User: The target is the bacterial sulfur carrier protein ThiS.

Target sequence: MQLTVNGQMQLCNDDTTLLEYLQGNGVDVKAVVVELNRIVVKADDFGTTVLTDGNVLEILQFVGGG

Starting nanobody sequence: QVQLVESGGGLVQAGGSLTLSCVASGRTSSVKAIGWFRQAPGKEREFVAAILTRYDPTNYADSVKGRFTISRDDAKNTVYLQMNSLKPEETAVYYCAAILSPEVSRDAGDWDYWGQGTQVTVSS

A model of the two together, with the target as the first chain:
Amino acid sequence: MQLTVNGQMQLCNDDTTLLEYLQGNGVDVKAVVVELNRIVVKADDFGTTVLTDGNVLEILQFVGGG
Amino acid sequence: QVQLVESGGGLVQAGGSLTLSCVASGRTSSVKAIGWFRQAPGKEREFVAAILTRYDPTNYADSVKGRFTISRDDAKNTVYLQMNSLKPEETAVYYCAAILSPEVSRDAGDWDYWGQGTQVTVSS
Repeated sequence: MQLTVNGQMQLCNDDTTLLEYLQGNGVDVKAVVVELNRIVVKADDFGTTVLTDGNVLEILQFVGGG
Repeated sequence: QVQLVESGGGLVQAGGSLTLSCVASGRTSSVKAIGWFRQAPGKEREFVAAILTRYDPTNYADSVKGRFTISRDDAKNTVYLQMNSLKPEETAVYYCAAILSPEVSRDAGDWDYWGQGTQVTVSS
């Protein structure tokens, strides 16, 4: 299935949860804000949120050395 | 376009406290974070702290953790930097900056809009 993530097209497997997607891309799920189709998903819901074709993710996080 | 205006700089004794303010205006809906950088004479701008707009997460340089607090008042479009236990080496021009990228970097070159700066002088 096809996603848009931070404005760029991505491909991922069907039936992928948001938690699986974030962990698979090396995102620290304790330090991130995620919007799915412009709605914030609470961290407790990452594991039960199933991504579908055409979903738009905005992943806000601090990056770089610190 | 985004405009940022800093205020609150001044002279303070070492160990003292100061609060900086940054008022944002213009097309702020695309801004992902507001942050503070500082530049001492002869040095490059260095990251101090940042806060995501609309959200709670904050990020601090190690040298200021536990002493500085970044916060915001969304009703006033204002971000604050509370600076406690100030040291003479923290004398610098403090700049407010805004970033449009959801990947919020500590690299000054990645930030899109900048204020004019406000001088903070910490006397020994």

Model: Every structure and every effect on binding described here is computed rather than measured.

User: Numbering each chain sequentially, what happens on mutating the binder's asparagine 59 to aspartate, in CDR2?

Model: The mutant performs about the same in silico, so the starting design remains the current lead. Either side chain rests against the target's Phe62. A salt bridge appears elsewhere, between binder Lys32 and target Glu58, without a net predicted benefit.

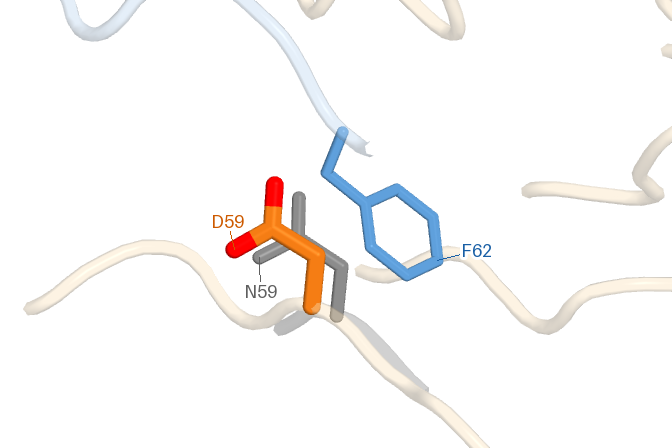
Asparagine 59 to aspartate beside target Phe62, with the old side chain gray, the new one orange and target residues blue. These views use one predicted model apiece and draw its polar contacts as dashes; only those that persist from model to model count as bonds in the text.

User: What about asparagine 59 to leucine, with valine 104 to methionine in CDR3?

Model: This pair is expected to hurt badly, and no reliable pose emerges. Binder Val104 normally touches target Phe62 and forms backbone hydrogen bonds with Gln61 and Val63. A longer side chain might disturb that pairing, but Leu59 could also be responsible.

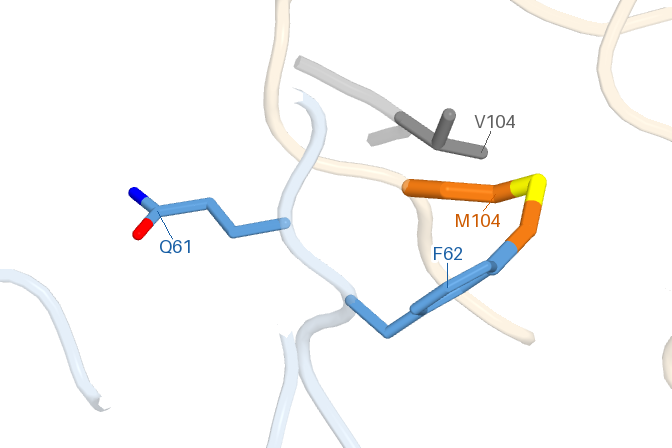
Valine 104 to methionine, with target Gln61 and Phe62.

User: And asparagine 59 to aspartate with glutamate 103 to threonine, in CDR3?

Model: That mutant outperforms the starting design in silico and becomes the current lead. Asp59 still meets target Phe62, and Thr103 lies against target Val63 as glutamate did. Since Asp59 alone is neutral, threonine probably supplies the gain. Its beta-branched shape favors an extended backbone, which may suit pairing with the target's strand.

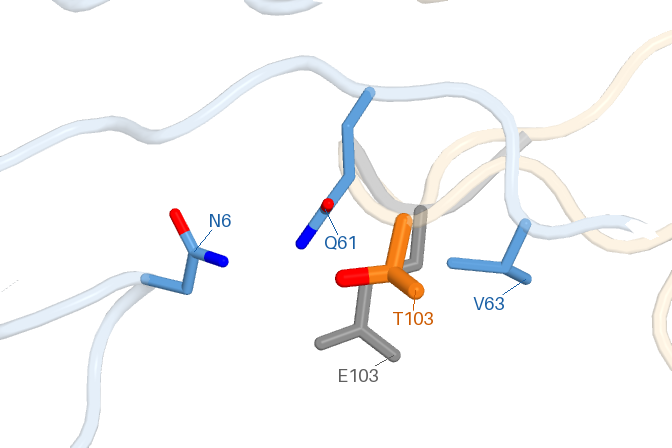
Glutamate 103 to threonine, with target Asn6, Gln61 and Val63.

User: From there, what does threonine 103 to glutamine do?

Model: It underperforms in silico. Glutamine keeps the contact with target Val63, reaches Gln61 and hydrogen bonds to the backbone of Ile59, so the contacts do not explain the loss. Like the original glutamate, it may be too flexible here.

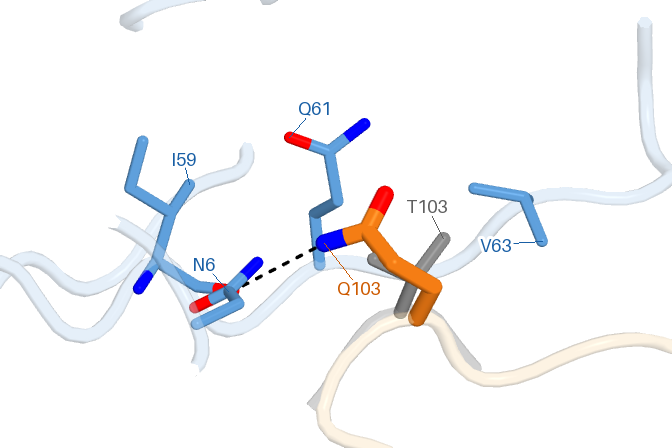
Threonine 103 to glutamine, among target Asn6, Ile59, Gln61 and Val63.

User: How about aspartate 59 to leucine plus threonine 103 to serine?

Model: The mutant falls far behind the current lead in silico and cannot be placed with confidence. Serine lacks threonine's methyl group, which may matter beside target Val63, while leucine removes a polar group beside Phe62. Both mutants carrying Leu59 fare badly, though neither isolates it.

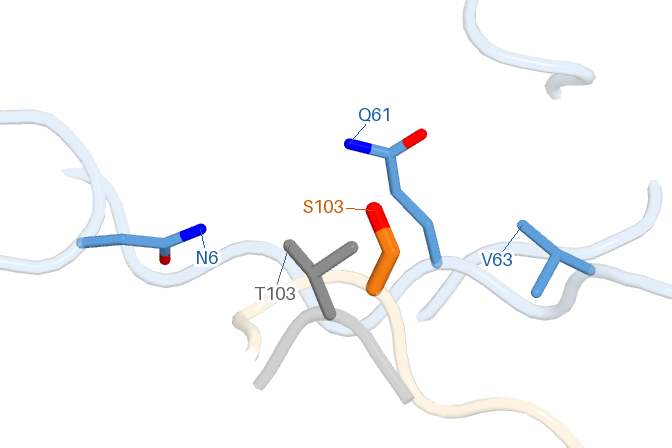
Threonine 103 to serine, near target Asn6, Gln61 and Val63.

User: What follows from arginine 54 to tyrosine, in CDR2?

Model: It is expected to hurt. Arg54 forms a salt bridge with target Glu35, whereas tyrosine offers a hydrogen bond and spreads over Val33, Val40 and Leu60. The binder's neighboring Tyr55 loses its own Glu35 hydrogen bond and Leu60 contact, suggesting that the rings compete. Binder Lys32 gains a salt bridge to Glu35, and Leu52 reaches target Val32 and Val33, apparently without compensating.

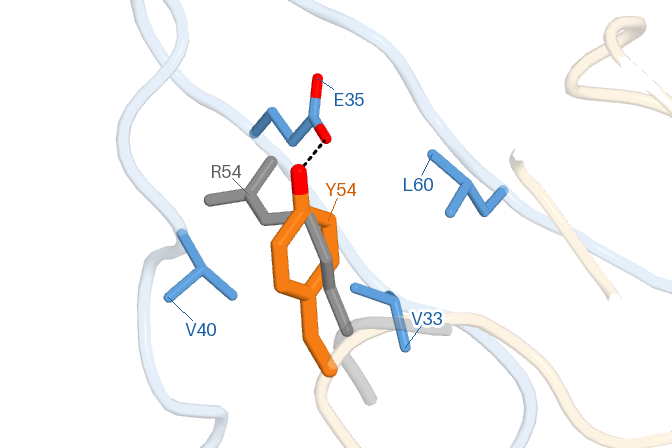
Arginine 54 to tyrosine, with the old binder laid onto the new pose beside target Val33, Glu35, Val40 and Leu60.

User: And threonine 58 to tryptophan, also in CDR2?

Model: On the current lead, it underperforms severely in silico, leaving no trustworthy pose. Thr58 only grazes target Phe62, so lost contacts explain little. The loop as it stands may not accommodate the large ring.

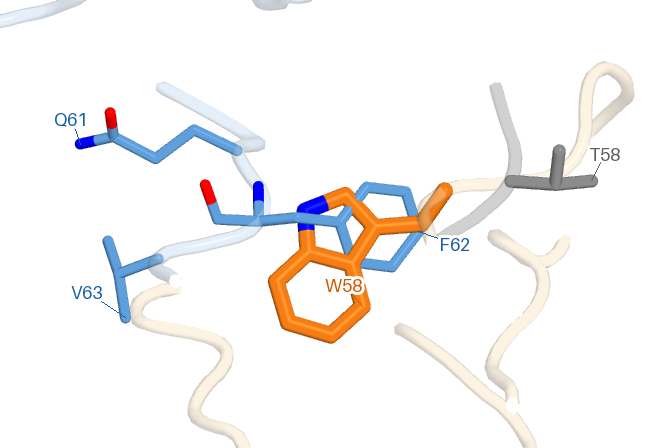
Threonine 58 to tryptophan, laid onto the earlier design's pose near target Gln61, Phe62 and Val63.

User: What about tyrosine 55 to tryptophan, in the same loop?

Model: This is expected to hurt greatly, and the binder's placement becomes uncertain. Tyr55 covers a hydrophobic patch of target Val33, Val40 and Leu60 while hydrogen bonding to Glu35. Tryptophan is bulkier and lacks the hydroxyl, so it probably cannot do both jobs.

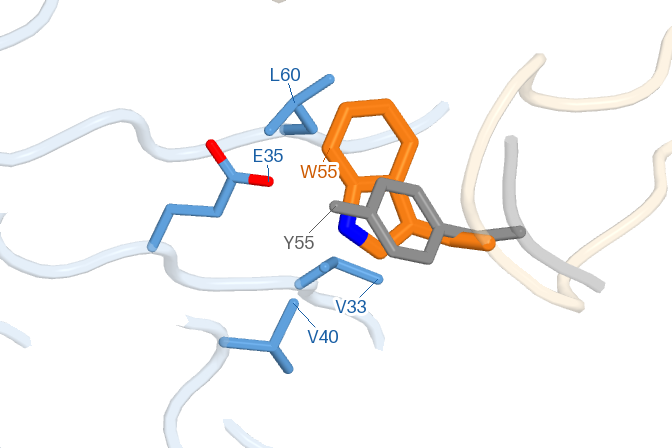
Tyrosine 55 to tryptophan, with target Val33, Glu35, Val40 and Leu60.

User: Suppose the mutations are tyrosine 55 to phenylalanine and, in CDR3, arginine 106 to lysine?

Model: Together they underperform in silico. Phenylalanine still covers the hydrophobic patch but loses the hydrogen bond to target Glu35. Lys106 touches target Gly64 just as arginine does, making the missing hydroxyl the likelier cause, although it is not tested alone.

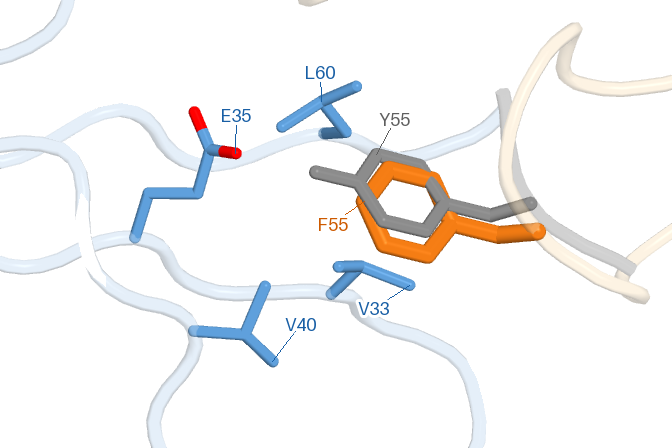
Tyrosine 55 to phenylalanine, with target Val33, Glu35, Val40 and Leu60.

User: What if arginine 106 to lysine comes with proline 57 to leucine, in CDR2?

Model: This combination is expected to help, and both mutations enter the current lead. Where proline touched target Val33, leucine reaches Ala31, Val32 and Phe62, plausibly burying more hydrophobic surface. Lys106 stays against target Gly64 and adds a backbone hydrogen bond with Val63, while binder Leu52 picks up target Leu60. Neither mutation can take sole credit.

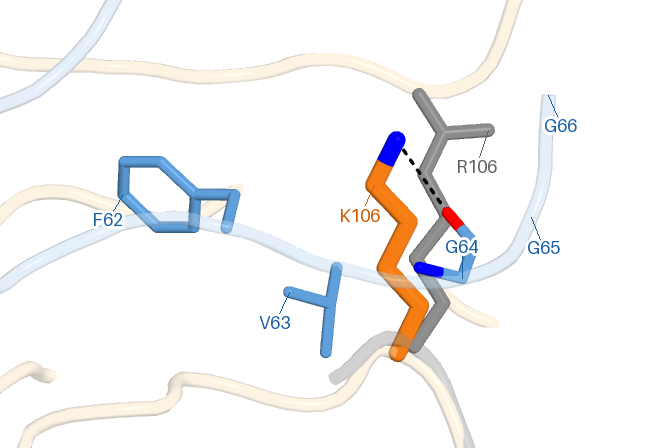
Arginine 106 to lysine, along the target stretch from Phe62 to Gly66.

User: How do tyrosine 55 to leucine and threonine 58 to isoleucine fare?

Model: They underperform by a wide margin in silico, with no dependable pose. Leucine is hydrophobic but cannot replace tyrosine's flat ring or its hydrogen bond to target Glu35. The part played by Ile58 is unresolved.

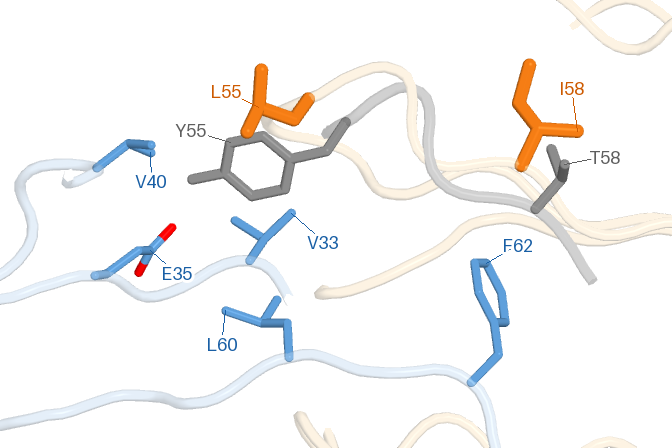
Tyrosine 55 to leucine and threonine 58 to isoleucine, with target Val33, Glu35, Val40, Leu60 and Phe62.

User: And tyrosine 55 to isoleucine with threonine 58 to arginine?

Model: These are also expected to hurt badly, and the complex is too uncertain to interpret. Isoleucine likewise lacks the ring and hydroxyl, and arginine adds a long, charged chain at a position near target Phe62. Either could contribute.

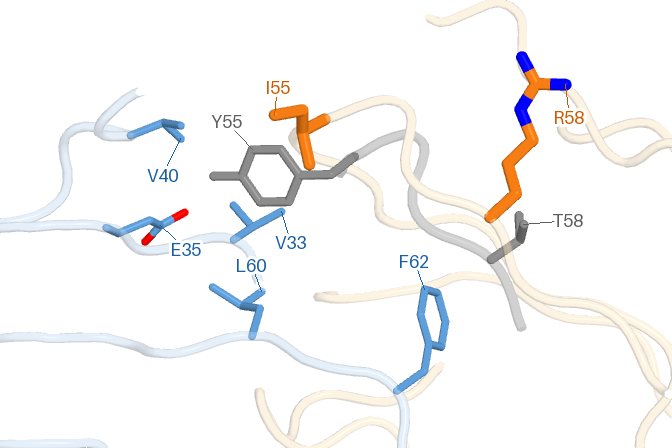
Tyrosine 55 to isoleucine and threonine 58 to arginine, with target Val33, Glu35, Val40, Leu60 and Phe62.

User: What about lysine 32 to glutamine in CDR1, with leucine 52 to arginine in CDR2?

Model: In silico, the mutant underperforms heavily and finds no convincing position on the target. Neutral glutamine cannot keep Lys32's salt bridge to target Glu58. Arginine puts a charge where Leu52 nestles against target Leu60 and Phe62, and burying charge is usually costly. The two effects cannot be separated.

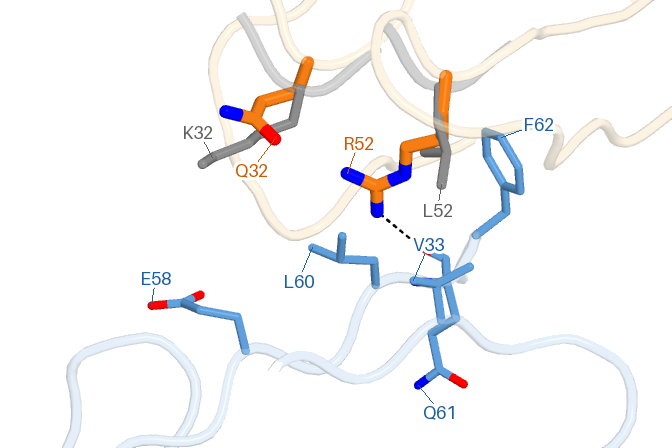
Leucine 52 to arginine and lysine 32 to glutamine, with target Val33, Glu58, Leu60, Gln61 and Phe62.

User: What comes of leucine 52 to valine and tyrosine 55 to glycine?

Model: The pair is expected to hurt. Valine retains the contacts with target Leu60 and Phe62, but glycine hardly reaches Val33 and Val40 and loses Glu35 and Leu60. In CDR3, Pro102 loses target Glu58 and Lys106 loses target Gly64. Binder Arg54 now leans on target Glu35 and hydrogen bonds to the backbone of Arg38, perhaps softening the loss of the ring.

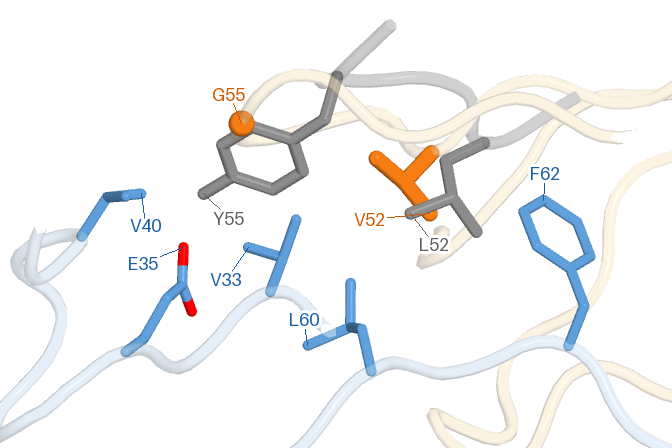
Leucine 52 to valine and tyrosine 55 to glycine, with target Val33, Glu35, Val40, Leu60 and Phe62.

User: And tyrosine 55 to arginine with leucine 57 to glycine?

Model: This mutant underperforms sharply in silico and lacks a credible pose. Arginine could in principle pair with target Glu35, but it seems a poor match for the adjacent hydrophobic patch. Glycine removes the side chain that meets target Ala31, Val32 and Phe62, and may loosen the loop.

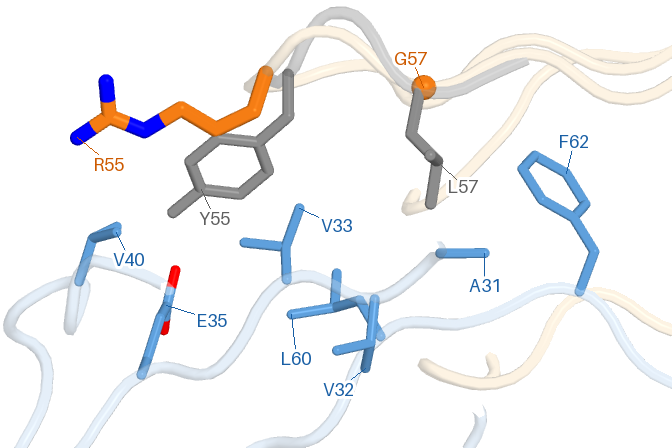
Tyrosine 55 to arginine and leucine 57 to glycine, laid onto the earlier design's pose near target Ala31, Val32, Glu35 and Phe62.

User: What does threonine 58 to tryptophan do on the current lead?

Model: Here it outperforms in silico and is carried forward. Tryptophan, like threonine, only brushes target Phe62, so direct contacts do not account for the gain. The same mutation was strongly unfavorable before Leu57 and Lys106 arrived. Replacing the adjacent proline may have freed the loop to accept it.

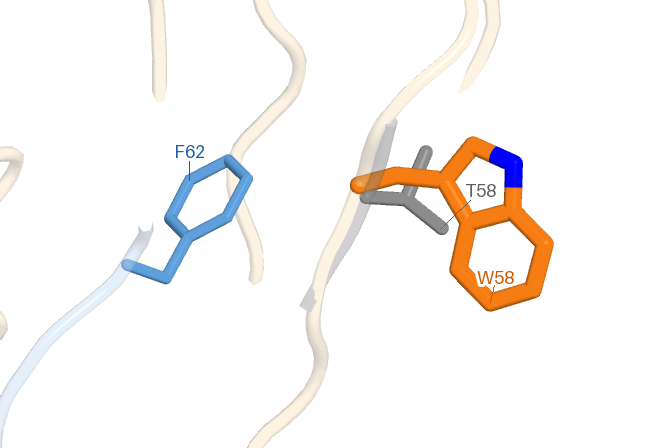
Threonine 58 to tryptophan, beside target Phe62.

User: How about leucine 57 to isoleucine with valine 104 to isoleucine?

Model: Although conservative, these mutations are expected to hurt greatly. Ile57 keeps target Phe62 but loses Ala31, Val32 and Val33, all touched by leucine in the current lead. Ile104 preserves the backbone bonds and Phe62 contact and also presses on target Gln61. Elsewhere, binder Tyr55 loses target Leu60, and Lys106 loses Gly64. The lost packing points toward position 57, without isolating it.

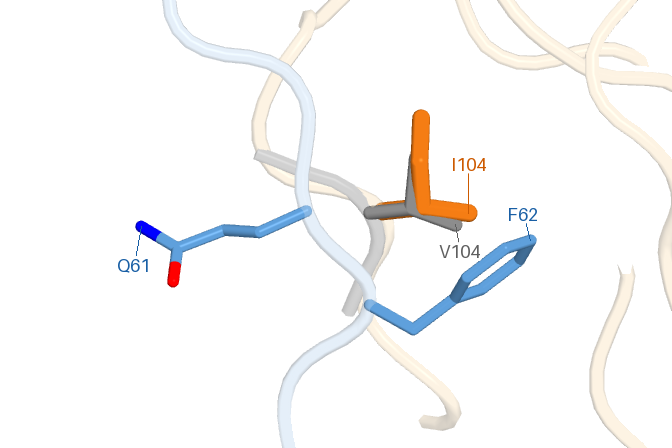
Valine 104 to isoleucine, with target Gln61 and Phe62.

User: Which design is best overall?

Model: It is the one combining proline 57 to leucine, threonine 58 to tryptophan, asparagine 59 to aspartate, glutamate 103 to threonine and arginine 106 to lysine. It far outperforms the starting nanobody in silico, and its interface is predicted with confidence.

Final sequence: QVQLVESGGGLVQAGGSLTLSCVASGRTSSVKAIGWFRQAPGKEREFVAAILTRYDLWDYADSVKGRFTISRDDAKNTVYLQMNSLKPEETAVYYCAAILSPTVSKDAGDWDYWGQGTQVTVSS

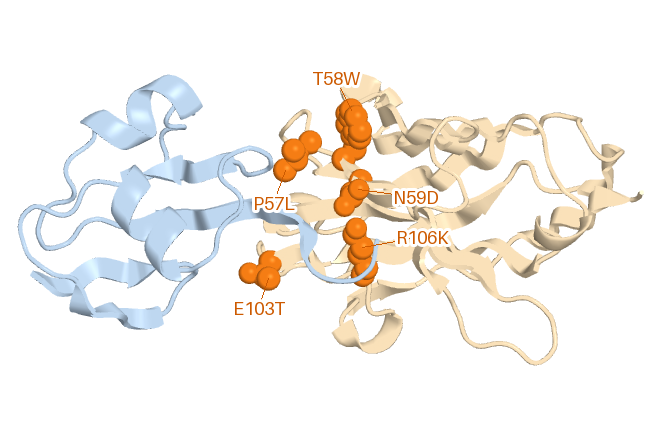
The whole final complex, with the target pale blue, the binder pale orange and side chains that differ from the start as orange spheres.

User: What does this target want from a binder?

Model: The predictions favor a CDR3 that pairs backbone to backbone with target Gln61 and Val63, through binder Pro102, Val104 and Lys106, with compact threonine at 103. In CDR2 they favor leucines at 52 and 57 around target Phe62, and tyrosine at 55, whose ring covers Val33, Val40 and Leu60 while its hydroxyl reaches Glu35. Positive charges at binder positions 32 and 54 complement target Glu58 and Glu35. Position 59 accepts asparagine or aspartate, and Trp58 is favored only once Leu57 and Lys106 are present.

The predictions argue against replacing Tyr55, adding a second tyrosine at 54 or using a long, flexible side chain at 103. Leucine at 59, arginine at 52, and glycine or isoleucine at 57 also look unfavorable, as do larger residues at 104, though that evidence comes only from paired mutations.